# Tuning a nanobody against acyl carrier protein

The starting design is a 121-residue nanobody that sits against acidic helices and loops of acyl carrier protein, using all three CDRs and part of its framework.

Target: MASQLDFKELQELSAEILGIDPEQVQMDKSFQRDLAADSLDLVELIAAIEDKYDVELPDEELEKMKTIADLWKFLEQKTAERLEA

Starting nanobody: QVQLVETGGGSVQAGDSLTLSCAASERIEDIFRLGWYRQVPGKEREPVAALYIPRGTTNYADSVEGRFTISRDNAKNTMYLRMSSLKPEDTAVYYCAAYQRPSSGGRVRYWGQGTQVTVSS

Structure prediction before any mutation:
């Protein structure tokens, strides 16, 4: 029953790591421009995501991730793959 | 008010080690991130190493990973950056930073004044 991905959980985790209000974490927000995350903030956030969702995010995918929506789409893909395994 | 003071900078040769210290004048409540940044003249400050309090994890810029180690001593209100296998490219002013989670809205950041590290070939 851990098949359902919850955006509110992603918001809360991201806010904890980045030291911001969960309400600031929205799909259209850029990590750098809108949330003021630097490169180490992103590394820490991704590590927390990998631990929470038991996924691996390759460096080449990380380099492409600019927005919350990008991260969410990755999680949707990985969650779908896991359910089909 | 709270002051962060870096010490330990200096001139060394490539391959040497150096340890930087960052002391806070008093305890800072609700810190969630501690870190080191560096700045080369004419460029923006770049993050070097960070320690995240909620998870107790450390992260490093690719250029220093495996060579630098961030740590802290809570009893002394002091953070450290141990730098080994130094390269001329590590020459910069190094700043420590502490991030405090405010009760409302964005995060608050404290900066030190910086300490020069110069690595000669």
């Amino acid at each position: 029953m851990a098949s359902q991905l919850d955006f509110k959980e992603l918001q809360e985790l991201s806010a904890e790591i980045l030291g911001i209000d969960p309400e600031q974490v929205q799909m259209d927000k850029s990590f750098q421009r809108d949330l003021a995350a630097d490169s180490l903030d992103l590394v820490e956030l991704i590590a927390a995501i990998e631990d929470k969702y038991d996924v691996e995010l390759p460096d080449e995918e990380l380099e492409k991730m600019k927005t919350i929506a990008d991260l969410w789409k990755f999680l949707e893909q990985k969650t779908a793959e896991r359910l089909e395994a | 008010q709270v002051q962060l003071v870096e010490t330990g900078g200096g001139s060394v040769q490539a391959g040497d080690s150096l340890t930087l210290s960052c002391a806070a004048s008093e305890r800072i409540e609700d810190i969630f991130r501690l870190g080191w940044y560096r700045q080369v003249p004419g460029k923006e400050r770049e993050p070097v190493a960070a320690l995240y309090i909620p998870r107790g994890t450390t992260n490093y810029a690719d250029s220093v990973e495996g060579r630098f180690t961030i740590s802290r001593d809570n009893a002394k209100n002091t953070m450290y950056l141990r730098m080994s296998s130094l390269k001329p490219e590590d020459t910069a002013v190094y700043y420590c930073a502490a991030y405090q989670r405010p009760s409302s809205g964005g995060r608050v950041r404290y900066w030190g004044q910086g300490t020069q590290v110069t690595v000669s070939s």

Numbering is sequential along each chain, with no antibody scheme. The binder's Arg33, Arg55 and Arg107 form salt bridges with the target's Asp38, Asp41, Glu44 and Asp51. Binder Pro47, Ala50 and Asn59 gather around target Leu40, while binder Phe32 rests on target Leu18 and Gly19. All structures and binding effects here are computed estimates that await experimental confirmation.

1. Y52F removes the hydroxyl from a CDR2 tyrosine that hydrogen bonds to target Asp41 and the Leu40 and Asp41 backbone, and touches Glu44. The variant is more likely to bind, by the model, and becomes the current lead. Phenylalanine lies against all three residues, suggesting that the ring matters more than the hydroxyl. Binder Arg101 also moves its backbone hydrogen bond from target Ile20 to Glu16.

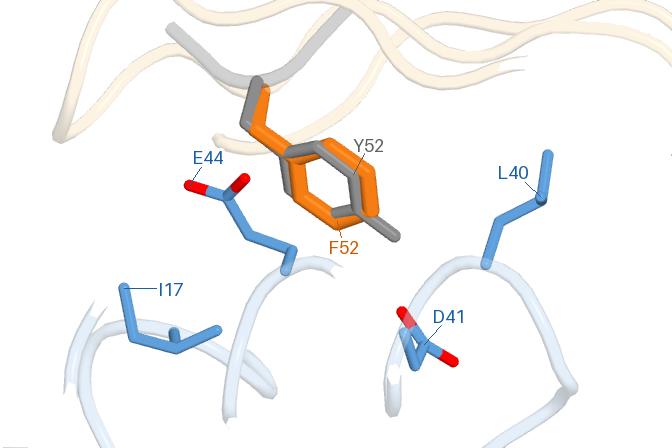
Y52F, with the old side chain gray, the new one orange, and target Ile17, Leu40, Asp41 and Glu44 blue. These views use one predicted model apiece and draw its polar contacts as dashes; the discussion ignores those that don't recur across predictions.

2. D30N+P102G changes a CDR1 aspartate with no lasting target contact and a CDR3 proline that grazes target Gly19. A stronger binder is expected, and both replacements are kept. Neither new residue holds the target, but binder Gly105 gains hydrogen bonds to target Asp21 and Gln24, and binder Arg55 to the target's Glu44 backbone. Glycine may let CDR3 settle, though the two effects cannot be separated.

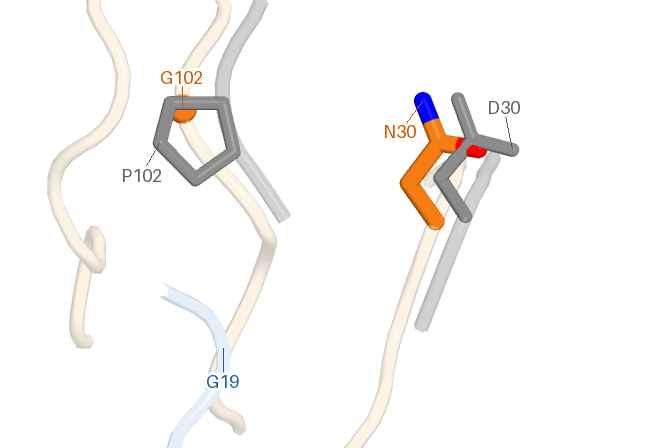
D30N+P102G, with target Gly19.

3. R33N replaces the CDR1 arginine that pairs with target Asp38 and Asp41. It is predicted to be severely damaging and is dropped. No reliable binding arrangement emerges, probably because asparagine lacks the charge and reach to bridge two aspartates.

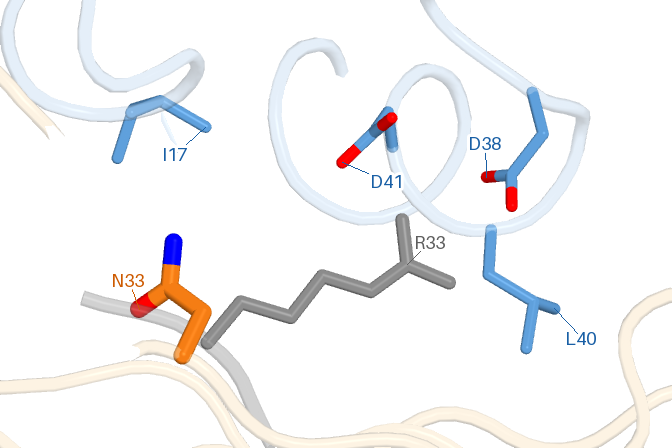
R33N laid onto the lead's pose, near target Asp38 and Asp41.

4. G105R+G106Y adds side chains to two CDR3 glycines. The first bonds through its backbone to target Asp21 and Gln24, and the second brushes target Gly19 and Gln24. The variant is expected to be a weaker binder, so the lead stands. Arg105 touches target Gln24 without those hydrogen bonds, and Tyr106 only skims target Gly19. This turn may need glycine's flexibility at one or both positions.

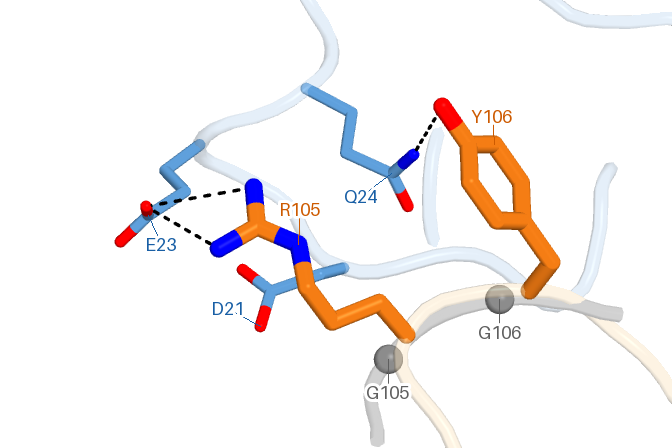
G105R+G106Y, with target Asp21, Glu23 and Gln24.

5. T57Y+R107H changes a CDR2 threonine hydrogen bonded to target Glu44, and the CDR3 arginine that holds target Asp41 and the Leu18 and Ala36 backbone. By the model, binding is far less likely, and the pair is discarded. With no dependable pose, either lost set of polar contacts could be responsible.

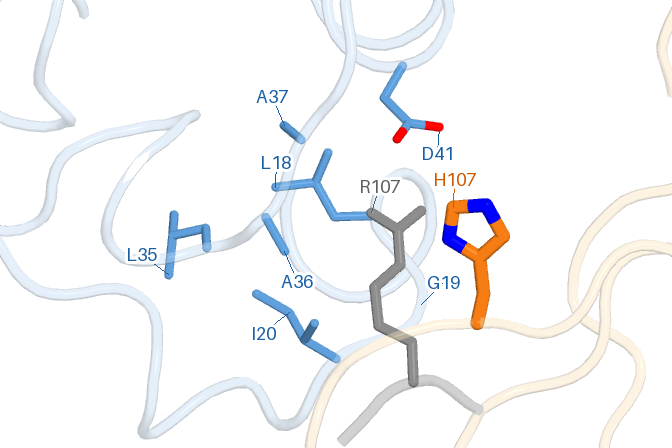
R107H, with target residues including Leu18, Ala36 and Asp41.

6. S103P replaces a CDR3 serine that has no persistent target contact. It is predicted to be tolerated, with no clear gain, and is not kept. Proline also stays clear of the target, which may explain the indifference, although binder Gly105 loses its bond to target Gln24.

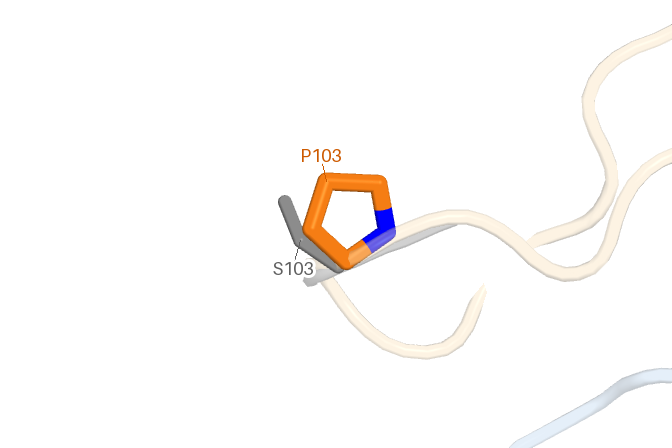
S103P, with no target residue near enough to draw.

7. N59W replaces a CDR2 asparagine that touches target Val43 and hydrogen bonds to Glu44. Predicted to be advantageous, it joins the current lead. Tryptophan rests on target Leu40, which binder Arg33 now touches too. Covering this hydrophobic residue plausibly outweighs the losses, which include the contacts of binder Tyr37 and Pro47 with target Asp38, and of binder Ala50 with target Leu40.

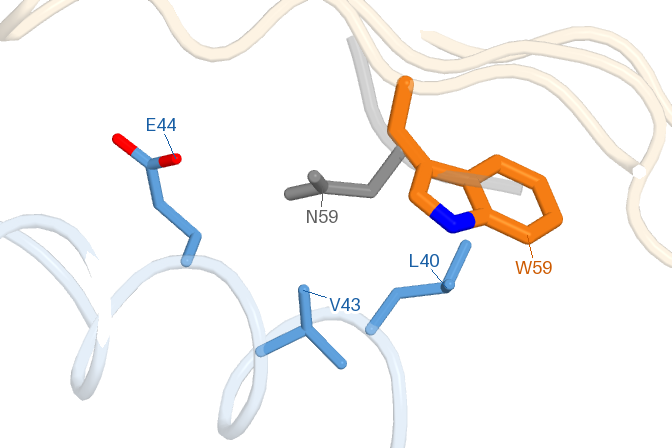
N59W, with target Leu40, Val43 and Glu44.

8. F32I replaces the CDR1 ring lying on target Leu18 and Gly19. A weaker binder is expected, so phenylalanine stays. Isoleucine keeps only the Gly19 contact, apparently being too short to span both.

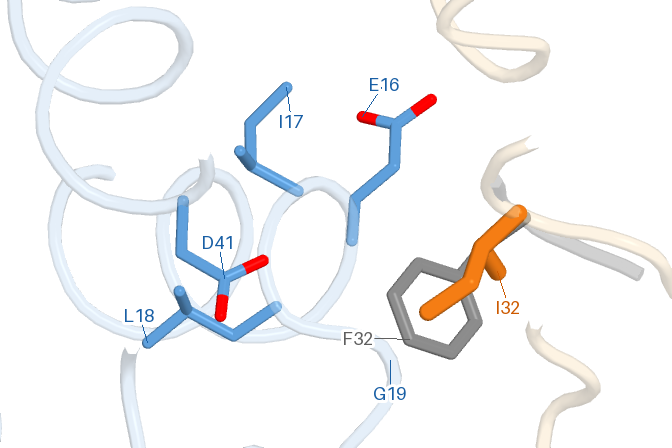
F32I, with target Glu16 through Gly19 and Asp41.

9. R33M+F52Y changes the arginine on target Asp38, Asp41 and Leu40, and restores the hydroxyl to the ring on target Leu40 and Glu44. The model makes this variant much less likely to bind, and it is set aside. No convincing complex forms. Tyrosine was compatible with the starting pose, so the missing charge is the likelier cause, though it is not isolated here.

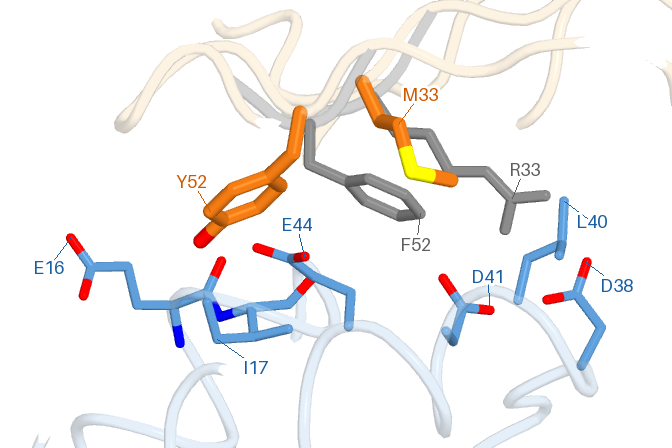
R33M+F52Y laid onto the lead's pose, near target Asp38, Leu40, Asp41 and Glu44.

10. F52L+S103R alters that same ring on target Leu40 and Glu44, plus a serine now grazing target Asp21. The pair is predicted to be very damaging and is dropped. Leu52 reaches only target Glu44, and Arg103 finds no steady partner. Binder Arg55 and Thr57 lose their salt bridge and hydrogen bond to target Glu44, hinting that the ring may help position its neighbours.

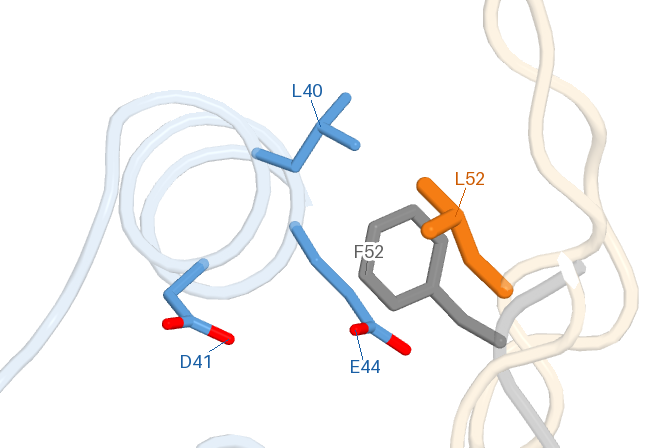
F52L, with target Leu40, Asp41 and Glu44.

11. R107Y replaces the arginine linking target Asp41 with the Leu18 and Ala36 backbone. It is expected to give a much weaker binder and is rejected. Tyrosine hydrogen bonds to target Asp41, but the pose shifts: binder Phe32 leaves target Leu18 and Gly19, binder Arg33 loses target Asp38, and binder Asp62 approaches the like-charged target Asp59. Arginine's several attachments seem to help set the orientation.

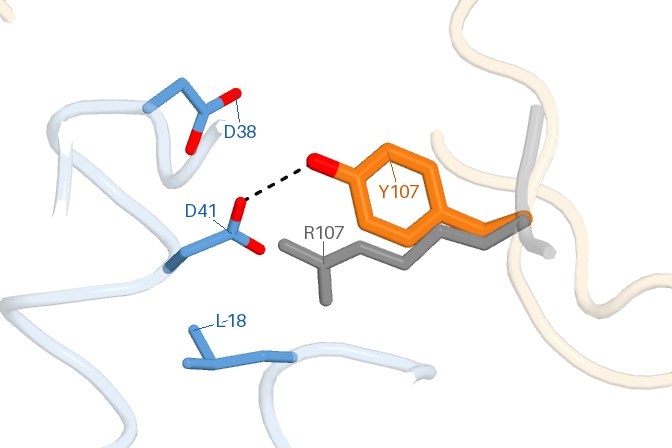
R107Y, with the earlier binder laid onto the new pose, beside target Leu18, Asp38 and Asp41.

12. R33S puts serine in place of the arginine contacting target Asp38, Asp41 and Leu40. Binding becomes far less likely, by the model, and arginine stays. The binder cannot be placed reliably, presumably because a small hydroxyl cannot stand in for two salt bridges.

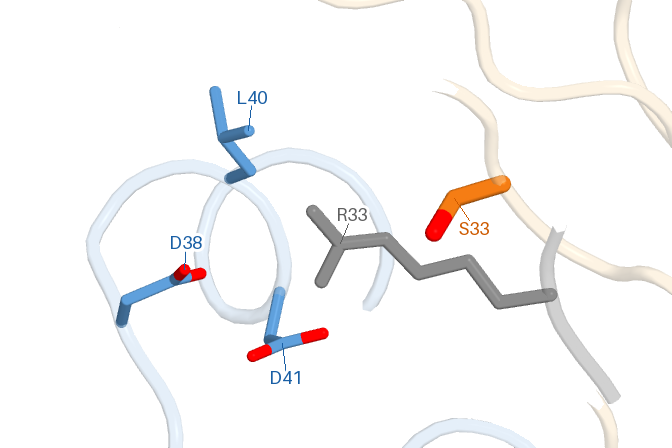
R33S, with target Asp38, Leu40 and Asp41.

13. P54N replaces a CDR2 proline resting against target Glu16. The replacement is predicted to be damaging and is not kept. Asparagine adds hydrogen bonds to that glutamate's side chain and backbone, while binder Arg107 loses its bond to target Ala36. The contacts do not clearly explain the result; proline's rigidity may matter.

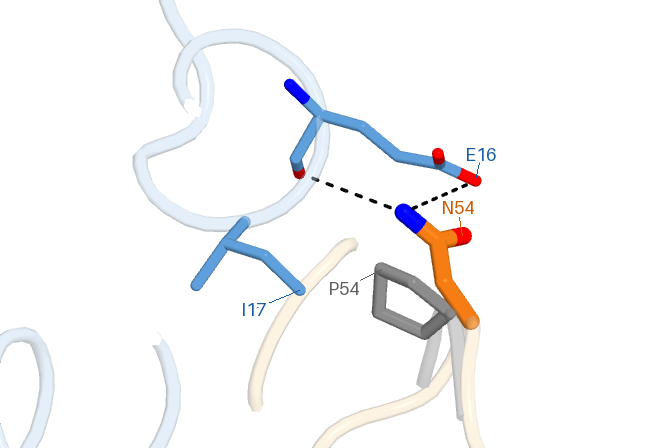
P54N, with target Glu16 and Ile17.

14. R107E reverses the charge of the arginine bonded to target Asp41, Leu18 and Ala36. The expected result is a weaker binder, so the lead is unchanged. Glutamate loses those bonds and sits near target Asp41, where repulsion is likely. The contacts leave unclear why this costs less than tyrosine does.

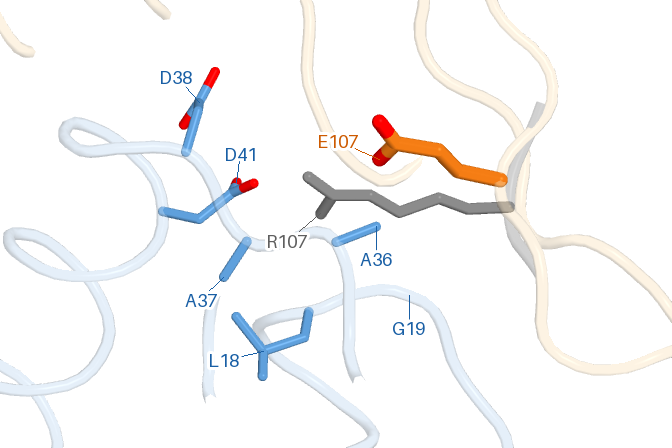
R107E, with target residues including Leu18, Ala36 and Asp41.

15. R33N returns, now alongside binder Trp59, replacing the arginine on target Asp38, Asp41 and Leu40. Again it is predicted to be severely damaging and is dropped. No trustworthy pose appears, so tryptophan seems unable to compensate for the missing salt bridges.

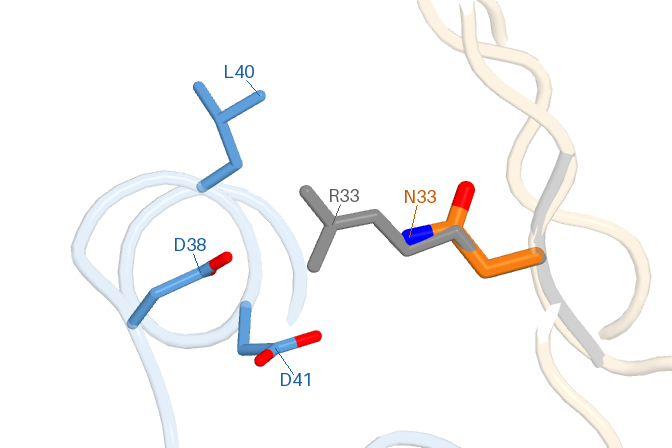
R33N laid onto the lead's pose, near target Asp38, Leu40 and Asp41.

16. F32L+F52H changes two phenylalanines, one on target Leu18 and Gly19, the other on target Leu40 and Glu44. This variant is far less likely to bind, by the model, and both originals stay. Its placement is uncertain. Poorer hydrophobic packing at either site could be the cause.

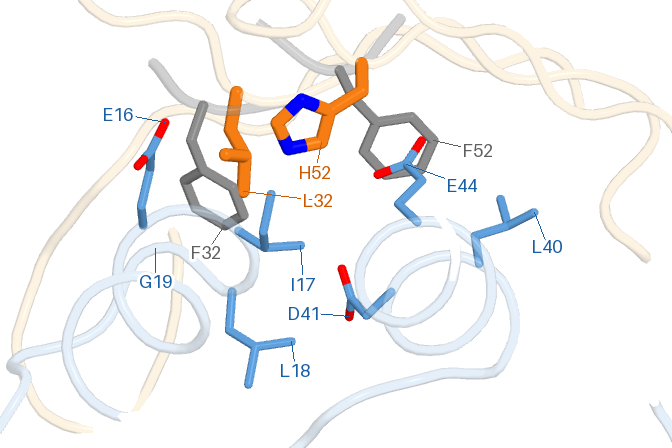
F32L+F52H, with target residues including Leu18, Gly19, Leu40 and Glu44.

17. R33L substitutes a hydrophobic side chain for the arginine that bridges target Asp38 and Asp41 and touches Leu40. A much weaker binder is expected, and it is discarded. No clear pose results. As with asparagine and serine, the loss of a long, positive side chain is the probable reason.

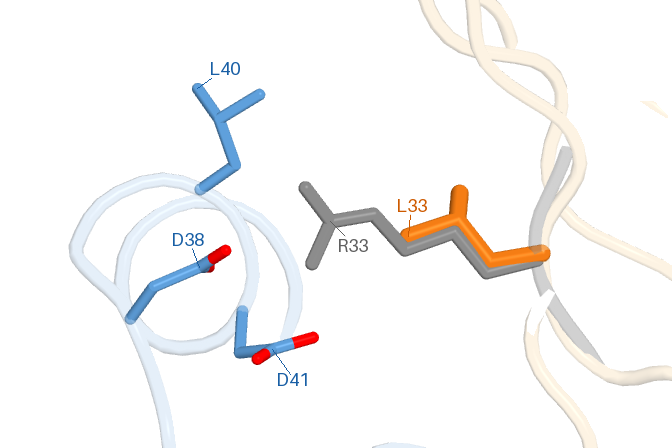
R33L laid onto the lead's pose, near target Asp38, Leu40 and Asp41.

18. S103T+R107W changes the serine brushing target Asp21 and the arginine holding target Leu18, Ala36 and Asp41. Predicted to be highly damaging, the pair is not kept. The model settles on no complex. The single replacements of Arg107 point to its loss, though threonine's share is unknown.

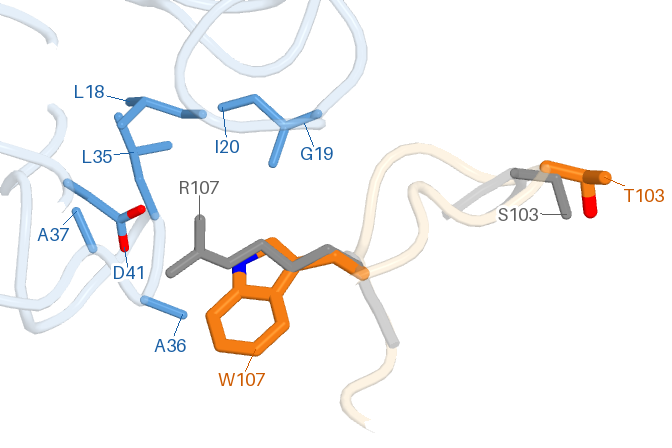
S103T+R107W laid onto the lead's pose, near target Leu18, Ala36 and Asp41.

The best design overall carries D30N+Y52F+N59W+P102G. It is expected to be a far stronger binder than the start, and its interface is modelled with confidence.

Final nanobody: QVQLVETGGGSVQAGDSLTLSCAASERIENIFRLGWYRQVPGKEREPVAALFIPRGTTWYADSVEGRFTISRDNAKNTMYLRMSSLKPEDTAVYYCAAYQRGSSGGRVRYWGQGTQVTVSS

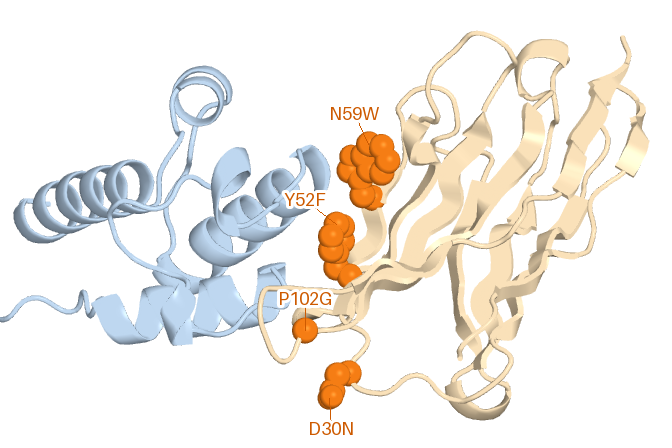
The final complex, with the target pale blue, the binder pale orange and the changed side chains as orange spheres.

The predictions favor a binder that meets this target's acidic surface with arginines: Arg33 for target Asp38 and Asp41, and Arg107 for target Asp41 and nearby backbone. Binder Arg55 and Thr57 engage target Glu44, with the arginine also reaching Asp51, though neither is tested alone. Around these polar contacts, the model prefers aromatic rings, with binder Phe32 on target Leu18 and Gly19, and binder Phe52 and Trp59 on target Leu40. In the binder's loops it favors Pro54 and, on evidence from paired replacements only, glycines at 102, 105 and 106. The predictions argue against replacing Arg33 or Arg107, shrinking the rings, or assuming that an extra hydrogen bond or positive charge will help wherever it is placed.